# Reading the interface of a minibinder for sunflower polygalacturonase

This site on sunflower (Helianthus annuus) polygalacturonase poses a mixed chemical problem: methionines, tyrosines and other greasy side chains lie beside histidines and acidic groups. A helical, 82-residue minibinder must cover the nonpolar surface without stranding polar groups away from water.

Target sequence: MAVLATLNLHGNRISGKLPATLMNSSISILNLSRNAIEGNIPDVFGPRSYFMMMDLSHNNLKGPIPKTITSATYIGHLDLSYNHLCGAIPAVSWFEHLEASSFVNNDCLCGKPLKSC

Starting binder: SIADESAEIVRQFIEEKGFGARRLYYLIAGFVRRMVKFGISREEIEEFAEKALAAARELGGSKEEIEKLREKIRELIEELMQ

Co-folded model of the target and the binder:
């Protein structure tokens, strides 16, 4: 398993849904921002999720932020802004270092670093 | 090398998102934790950190901000590799 595995498809016309196999992969740097990706973020994260950077901003993602994402403890940067996500932002200490800018411009996200649910 | 590749990713992040000391600390910390988990040497981890900080200095971090970051990162490496 490589320490770095990068997938950068930023700024394309990619549509369809995020495959669970992508989100449950060994990728460490994922940038799919500014596409037309839709559907839910698959709830398939775990302690062996090696994402360090994940930018899914500016897509058409919907539904909740999956609670399993909190198990991906290597994440240092996450950007889910400018989507159609809704629900509570997971409340764990390492996740709370993320800035409000990572979550803005969604349908109804709440909880730190945004306003309370 | 892992240090060079990782530092280039940090540089690109700063070019794209701009300099922010808190944001950068957590990104670098994620790399450090993963490198420790995967058995990367302290020497190479420290090389990564210095290269990432150099990029941050070039791309908008003040001398004072970079020195605070360096100390926080050094503390993290000591904590993880003790």
């Amino acid at each position: 398993m490589a320490v770095l595995a990068t997938l950068n498809l930023h700024g394309n016309r990619i549509s369809g849904k995020l495959p669970a196999t992508l989100m449950n992969s060994s990728i460490s740097i994922l940038n799919l921002s500014r596409n037309a990706i839709e559907g839910n973020i698959p709830d398939v994260f775990g302690p062996r999720s090696y994402f360090m950077m994940m930018d899914l901003s500016h897509n058409n993602l919907k539904g909740p932020i999956p609670k399993t994402i909190t198990s991906a403890t290597y994440i240092g940067h996450l950007d889910l802004s400018y989507n159609h996500l809704c629900g509570a932002i997971p409340a764990v200490s390492w996740f709370e270092h993320l800035e409000a800018s990572s979550f803005v411009n969604n349908d109804c996200l709440c909880g730190k670093p945004l306003k309370s649910c | 090398s892992i240090a060079d590749e990782s530092a280039e990713i940090v540089r690109q992040f700063i070019e794209e998102k701009g300099f922010g000391a808190r944001r950068l600390y957590y990104l670098i910390a994620g790399f450090v934790r993963r490198m420790v988990k995967f058995g990367i040497s302290r020497e190479e981890i420290e090389e990564f950190a210095e290269k990432a900080l150099a990029a941050a200095r070039e791309l908008g971090g003040s001398k004072e901000e970079i020195e605070k970051l360096r100390e926080k990162i050094r503390e993290l490496i000591e904590e993880l590799m003790q």

All structures and binding effects here are computed, and none has been tested by experiment. Each mutant alters the binder and is compared with the current lead, the best design so far.

## 1. Leu27Tyr and Arg34Leu

In helix 2, Leu27 rests on target Met53. Arg34 lies against target Val3, Tyr50, Met52 and Tyr74 and hydrogen-bonds to the backbone of Ala2, Val3 and Tyr50. Should Leu27Tyr with Arg34Leu be considered a gain-of-binding mutant?

No, it is predicted to lose binding. Tyr27 adds contact with target Ile29, but Leu34 cannot make the backbone hydrogen bonds and leaves Val3. Either mutation could be responsible.

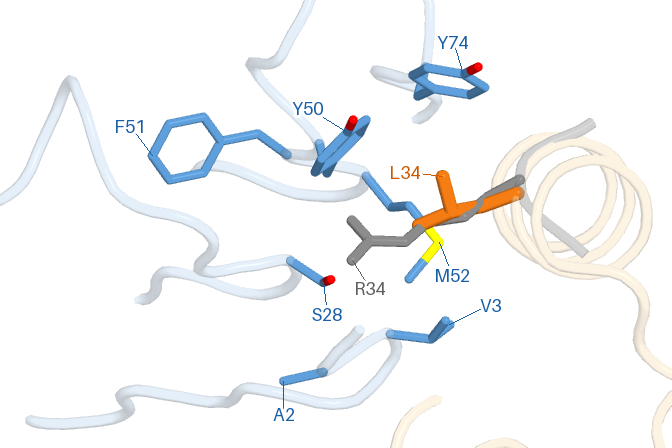
Arg34Leu near target Val3, Tyr50, Met52 and Tyr74, with the old side chain gray, the new one orange and target residues blue. The close-ups each come from a single predicted structure, whose polar contacts are dashed; the text follows the consensus of the predictions, so the two can differ.

## 2. Ile9Glu and Val10Ile

In helix 1, Ile9 touches target Leu4 and Ile29, while Val10 has no steady partner. Is the Ile9Glu, Val10Ile mutant better, worse or the same for binding?

Better, by prediction, and it becomes the current lead. Glu9 keeps those contacts and hydrogen-bonds to target Thr6, plausibly pairing a greasy stem with a useful polar tip. Ile10 stays off the target, though it could help within the binder.

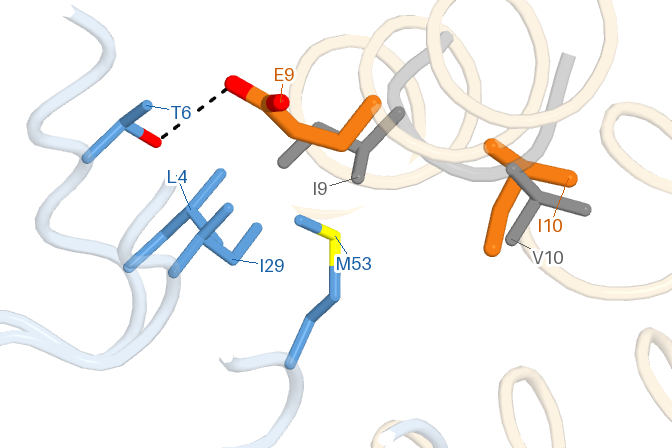
Ile9Glu and Val10Ile with target Leu4, Thr6 and Ile29.

## 3. Arg23Phe and Arg34Lys

Arg23, in helix 2, only grazes target His77 and Glu99; Arg34 holds its backbone hydrogen bonds. What is the predicted binding consequence of Arg23Phe with Arg34Lys?

Decline. Phe23 makes little contact. Lys34 keeps the packing and hydrogen-bonds to target Ser28, but of the backbone bonds only that to Val3 survives. Positive charge alone may not reproduce arginine's broad tip, although losing Arg23 could also matter.

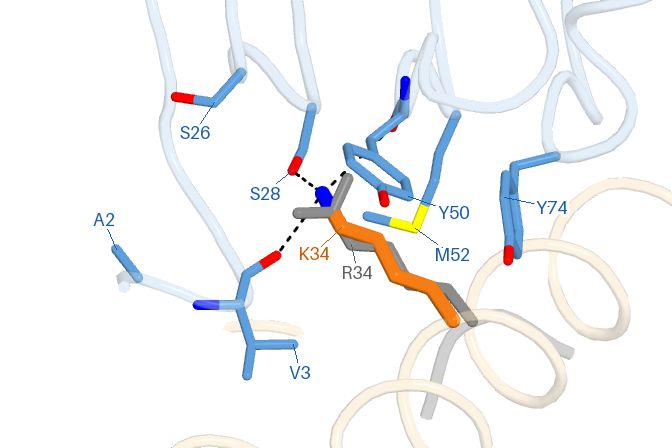
Arg34Lys with target Val3, Ser28, Tyr50 and Met52.

## 4. Lys17His and Arg34Phe

Lys17, in helix 1, forms salt bridges with target Asp55 and Asp79, while Arg34 spans the patch around target Met52. Should Lys17His with Arg34Phe be avoided?

Yes, predicted binding drops. His17, shorter and mostly uncharged, loses the salt bridges and merely brushes target His77. Phe34 covers the patch without hydrogen bonding. Both losses of polar contact are plausible causes.

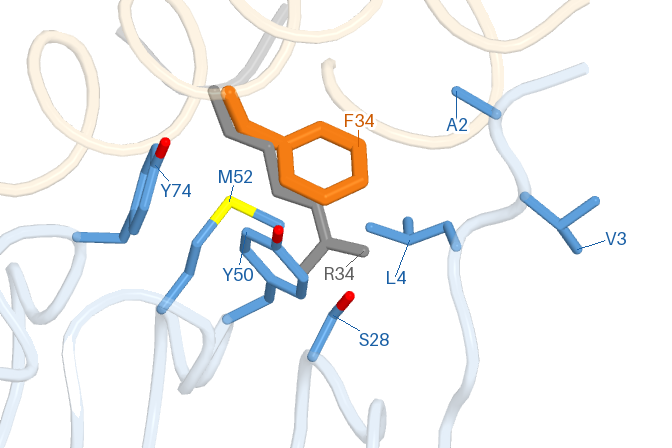
Arg34Phe with target Ala2, Tyr50, Met52 and Tyr74.

## 5. Ile2Glu and Gly30Ala

Ile2, at the start of helix 1, touches target Val3. Gly30, in helix 2, scarcely reaches target Met52 and Tyr74. What impact do Ile2Glu and Gly30Ala have on binding strength?

Predicted strength increases, making this the current lead. Glu2 still touches target Val3, and Ala30 settles against Met52. The added methyl probably fills a small gap and steadies the helix, while glutamate generally suits a helix's N-terminal end.

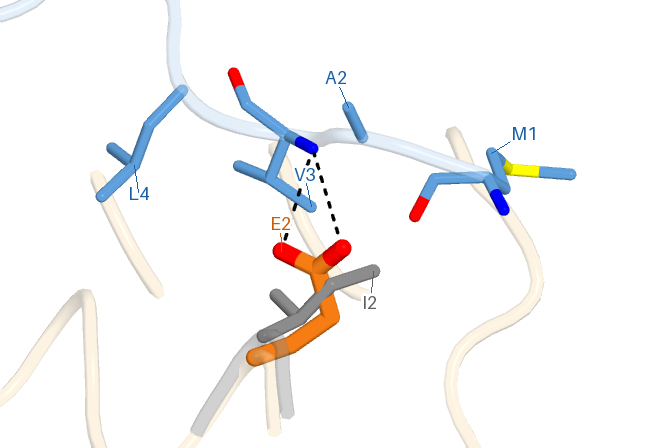
Ile2Glu with target Met1, Ala2, Val3 and Leu4.

## 6. Phe31Leu and Arg34Glu

Phe31, in helix 2, covers target Leu4, Ile29 and Met52. Arg34 now lies along target Val3, Tyr50, Met52 and Tyr74 without steady backbone bonds. Do Phe31Leu and Arg34Glu make a gain-of-binding mutant?

No, the model predicts a loss. Leu31 no longer reaches target Ile29, and Glu34 retains only Met52. Thinner coverage of this nonpolar patch is a likely cause.

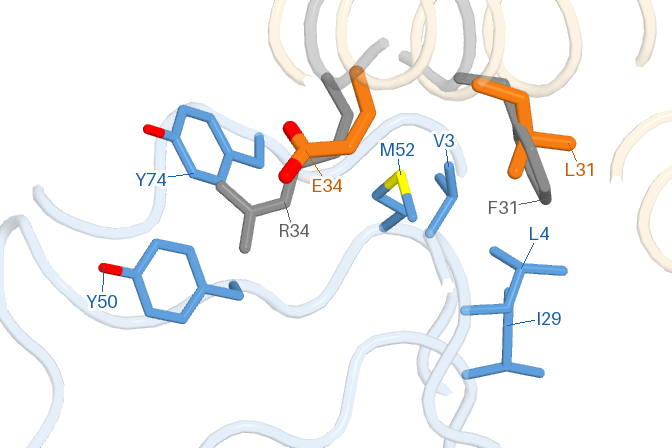
Phe31Leu and Arg34Glu with target Leu4, Ile29, Tyr50 and Met52.

## 7. Glu9Trp and Arg34Ile

Glu9 hydrogen-bonds to target Thr6 and touches Ile29; Arg34 lies across the methionine and tyrosine patch. Is Glu9Trp with Arg34Ile better, worse or the same as the current lead?

About the same in predicted binding, so the lead stays. Trp9 trades the hydrogen bond for packing against target Leu4, Ile29 and Met53, and Ile34 keeps arginine's partners. Binder Lys17 loses its bridge to target Asp79. Gains and losses may cancel.

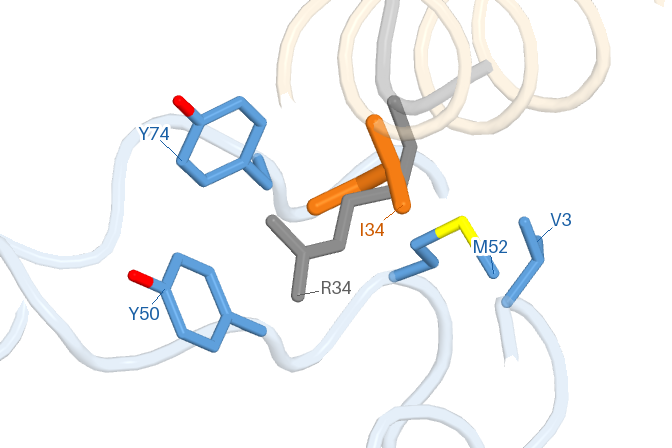
Arg34Ile with target Val3, Tyr50, Met52 and Tyr74.

## 8. Arg33Asp and Phe38Gln

In helix 2, Arg33 skims target Tyr74, and Phe38 covers target Met1, Ala2 and Val3. Which word describes the predicted binding consequence of Arg33Asp with Phe38Gln?

None, and the lead is unchanged. Asp33 remains marginal, while Gln38 keeps only target Val3. Tolerating both a charge reversal and a lost ring suggests that these positions contribute modestly.

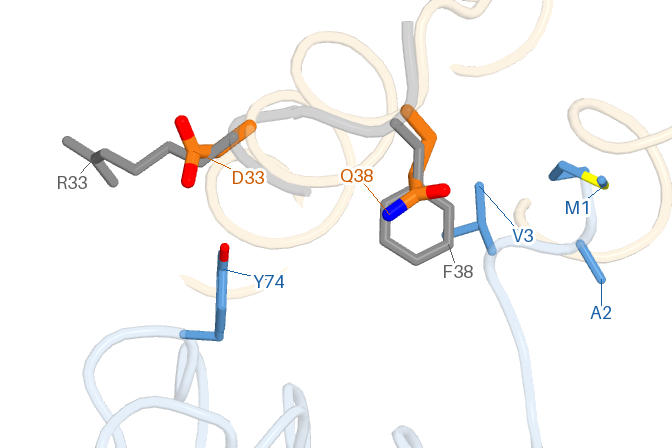
Arg33Asp and Phe38Gln with target Met1, Ala2, Val3 and Tyr74.

## 9. Ala29Arg and Lys37Glu

In helix 2, Ala29 has no steady target contact, and Lys37 leans on target Tyr74. Should Ala29Arg with Lys37Glu be avoided?

No, it boosts predicted binding and becomes the current lead. Glu37 hydrogen-bonds to target Tyr74, and binder Arg33 gains a hydrogen bond to the backbone of target Thr73. Glu37, a helical turn away, may help orient Arg33. Arg29 finds no target partner, so any contribution is probably indirect.

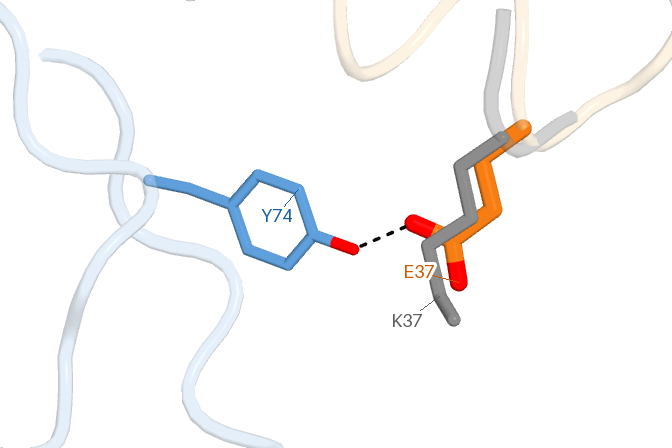
Lys37Glu beside target Tyr74.

## 10. Glu2Arg and Glu16Ser

Glu2 touches target Val3. Glu16, in helix 1, hydrogen-bonds to target Asn31 but sits near the like-charged Asp55. How do Glu2Arg and Glu16Ser affect binding strength?

Predicted strength is essentially unaffected, and the lead stays. Arg2 only grazes target Val3, and Ser16 makes no steady contact. Removing a repulsion may offset losing a hydrogen bond, and negative charge at position 2 appears dispensable.

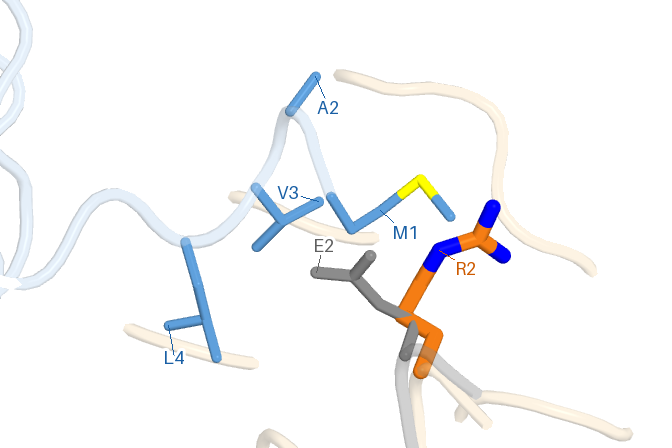
Glu2Arg with target Met1, Ala2, Val3 and Leu4.

## 11. Ser6Glu and Glu9Asp

Ser6, in helix 1, lightly touches target Leu4, while Glu9 reaches target Thr6 and Ile29. Should Ser6Glu with Glu9Asp count as a gain-of-binding mutant?

No, it loses predicted binding. Asp9 keeps target Ile29 but, being a carbon shorter, apparently cannot bond to Thr6 and adds no packing in return. Glu6 presses against target Leu4, perhaps unhelpfully placing charge on a nonpolar surface.

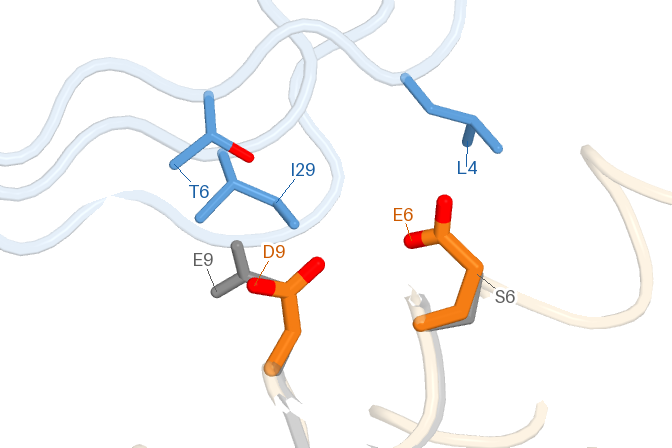
Ser6Glu and Glu9Asp with target Leu4, Thr6 and Ile29.

## 12. Tyr26Thr and Arg34Val

Tyr26, in helix 2, rests against target His97, and Arg34 against target Tyr50, Met52 and Tyr74. Is Tyr26Thr with Arg34Val better, worse or the same for binding?

Worse, the model predicts. Thr26 gives up target His97 for a hydrogen bond to the Gly76 backbone, while Val34 keeps arginine's partners. The lost ring contact may matter, as may placing two β-branched residues, generally poor helix formers, in one helix.

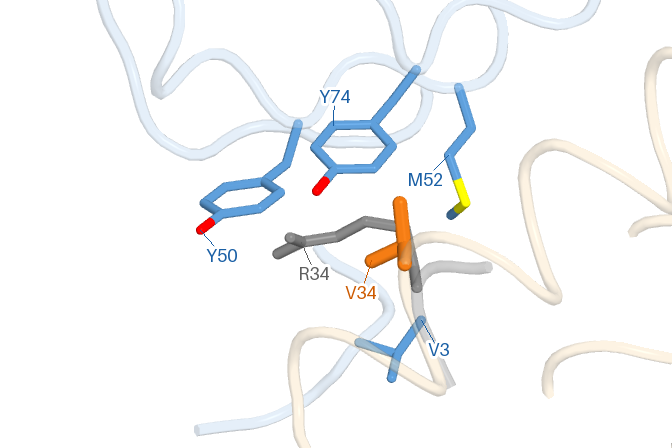
Arg34Val with target Tyr50, Met52 and Tyr74.

## 13. Gln12Glu and Glu37Pro

Gln12, in helix 1, brushes target Asn8, and Glu37 hydrogen-bonds to target Tyr74. What binding consequence is predicted for Gln12Glu with Glu37Pro?

None, so the lead stands. Glu12 has no steady contact, and Pro37 hardly reaches target Tyr74. That hydrogen bond therefore seems nonessential. Proline usually disrupts helices but may be tolerated this near the end of helix 2.

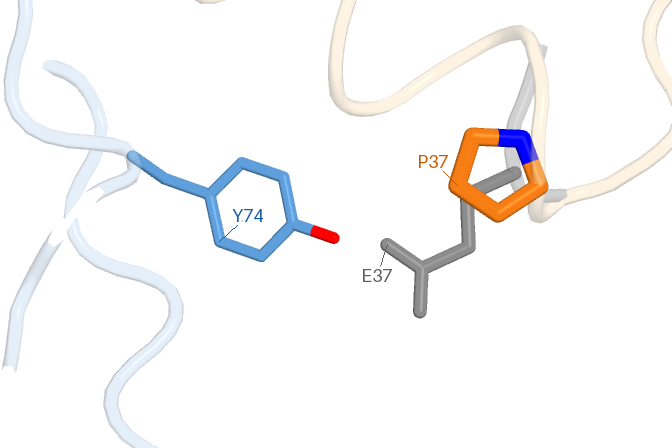
Glu37Pro beside target Tyr74.

## 14. Leu27Asn and Arg34Glu

Leu27 sits on target Met53, and Arg34 on target Tyr50, Met52 and Tyr74. Should Leu27Asn with Arg34Glu be avoided?

Yes, predicted binding drops sharply. Both new residues keep the same partners, so the contacts explain little, although binder Glu37 loses its bond to target Tyr74. Setting an amide and a carboxylate against methionines probably costs hydration without repaying it.

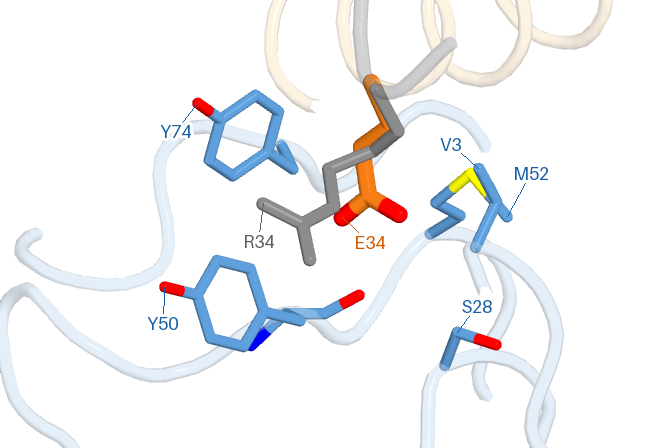
Arg34Glu with target Tyr50, Met52 and Tyr74.

## 15. Arg22Tyr and Leu27Pro

Arg22, in helix 2, skims target Glu96 and His97, while Leu27 covers target Met53. What is the impact of Arg22Tyr and Leu27Pro on binding strength?

Predicted strength decreases. Tyr22 lies against target His97 and Glu99 and hydrogen-bonds to the His97 backbone, but Pro27 leaves Met53 for Gly76. Losing leucine's packing and straining the helix with proline may outweigh the new contacts.

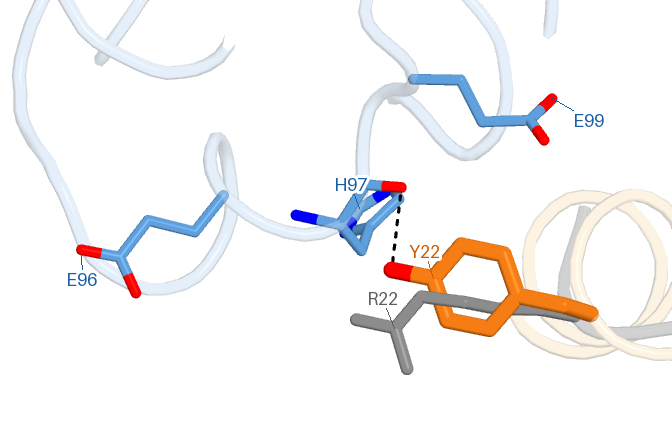
Arg22Tyr with target Glu96, His97 and Glu99.

## 16. Glu9Asp and Leu27Ala

Glu9 bonds to target Thr6 and touches Ile29; Leu27 meets target Met53. Does shortening both, with Glu9Asp and Leu27Ala, give a gain-of-binding mutant?

No, binding is predicted to weaken. Asp9 again misses target Thr6, and Ala27 only grazes Met53 and Gly76. Binder Phe13 and Phe31 pick up contact with target Met53, apparently without making up for the lost reach.

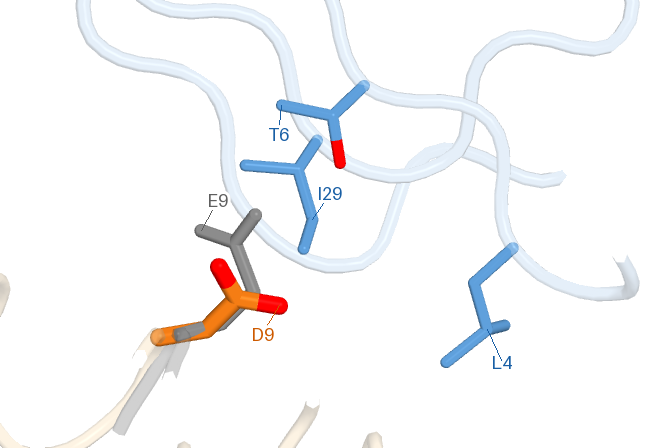
Glu9Asp with target Leu4, Thr6 and Ile29.

## 17. Glu2Phe and Arg34Leu

Glu2 touches target Val3, and Arg34 lies over target Tyr50, Met52 and Tyr74. Is Glu2Phe with Arg34Leu better, worse or the same as the current lead?

Far worse, by prediction. Phe2 spreads across target Ala2, Val3 and Leu4, and Leu34 keeps arginine's partners. Binder Phe38 shifts from target Val3 to Tyr50, and binder Glu37 loses its hydrogen bond. These changes do not explain so large a decline.

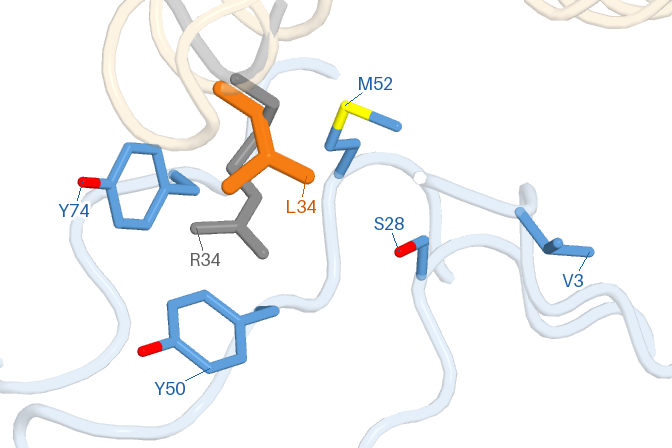
Arg34Leu with target Val3, Tyr50, Met52 and Tyr74.

## 18. Ala30Val and Phe38Met

Ala30 nestles against target Met52, and Phe38 against target Ala2 and Val3. What verdict gives the predicted binding consequence of Ala30Val with Phe38Met?

Decline. Val30 touches target Tyr74 and Gly76 as well as Met52, while Met38 meets target Met1 and Val3. Binder Phe31 loses target Ile29, hinting that valine overfills the gap and displaces its neighbors, though Met38 may contribute.

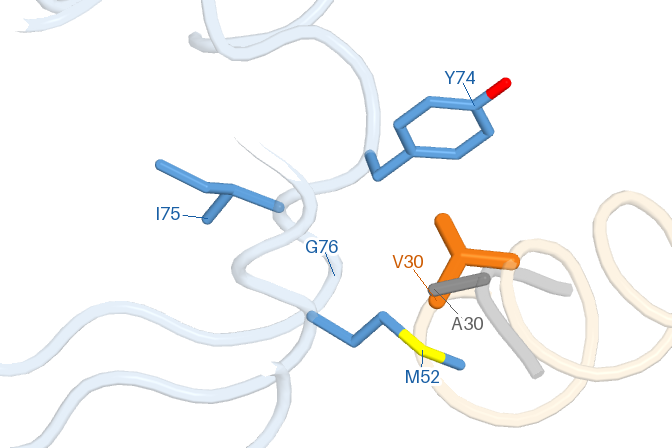
Ala30Val with target Met52, Tyr74 and Gly76.

## 19. Glu16Lys and Glu37Asp

Glu16 hydrogen-bonds to target Asn31 near Asp55, and Glu37 to target Tyr74. Should Glu16Lys with Glu37Asp be avoided?

Yes, predicted binding falls. Lys16 only brushes target Asn31 and forms no salt bridge with Asp55, while Asp37 keeps the Tyr74 bond. Binder Glu9 and Ala30 lose their holds on target Thr6 and Met52, respectively, so a wider shift may be responsible.

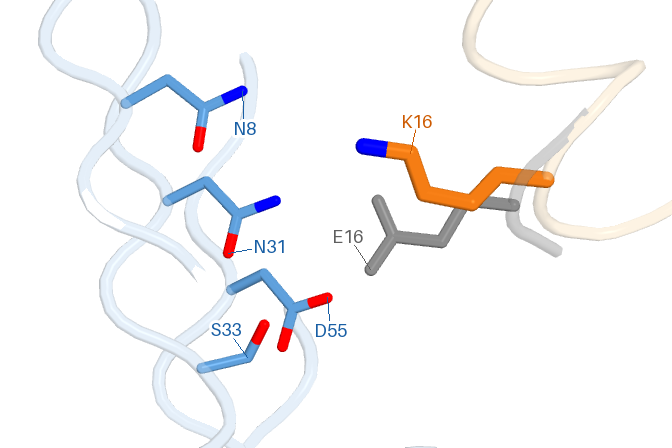
Glu16Lys with target Asn31 and Asp55.

## What this target wants from a binder

The best design is mutant 9, predicted to bind far better than the start, with a confidently modeled interface. It carries Ile2Glu, Ile9Glu, Val10Ile, Ala29Arg, Gly30Ala and Lys37Glu.

Final binder: SEADESAEEIRQFIEEKGFGARRLYYLIRAFVRRMVEFGISREEIEEFAEKALAAARELGGSKEEIEKLREKIRELIEELMQ

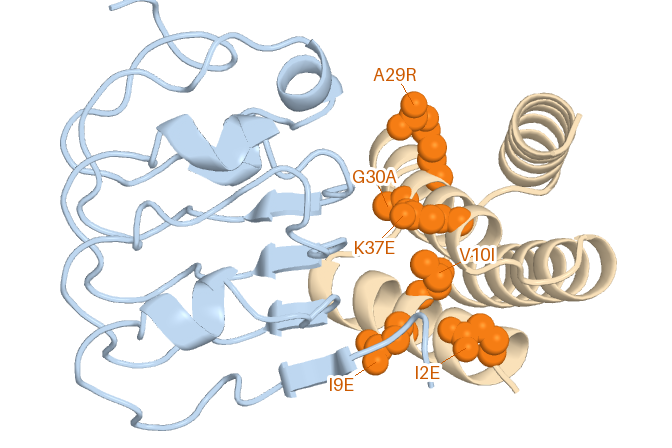
The final complex, with the target pale blue, the binder pale orange and side chains that differ from the start as orange spheres.

Because mutations came in pairs, individual preferences are inferences. At the center, the predictions favor binder Leu27 against target Met53, a small Ala30 against Met52, and aromatic Phe31 over Leu4, Ile29 and Met52. They favor long Arg34 across target Tyr50, Met52 and Tyr74: every mutant replacing it fares worse, except the neutral pairing of Ile34 with Trp9.

Around that center, they favor binder Glu9 reaching target Thr6, positive Lys17 between target Asp55 and Asp79, and the rings of binder Phe13 and Tyr26 against target His77 and His97. Glu37 accompanies a predicted gain, but its hydrogen bond appears optional. Binder positions 2, 12, 16, 33 and 38 each tolerate at least one replacement.

The predictions argue against aspartate at binder position 9, a smaller, larger or polar replacement for Leu27, branching at 30 and negative charge at 34. They also warn against adding nonpolar bulk simply to touch more of the target.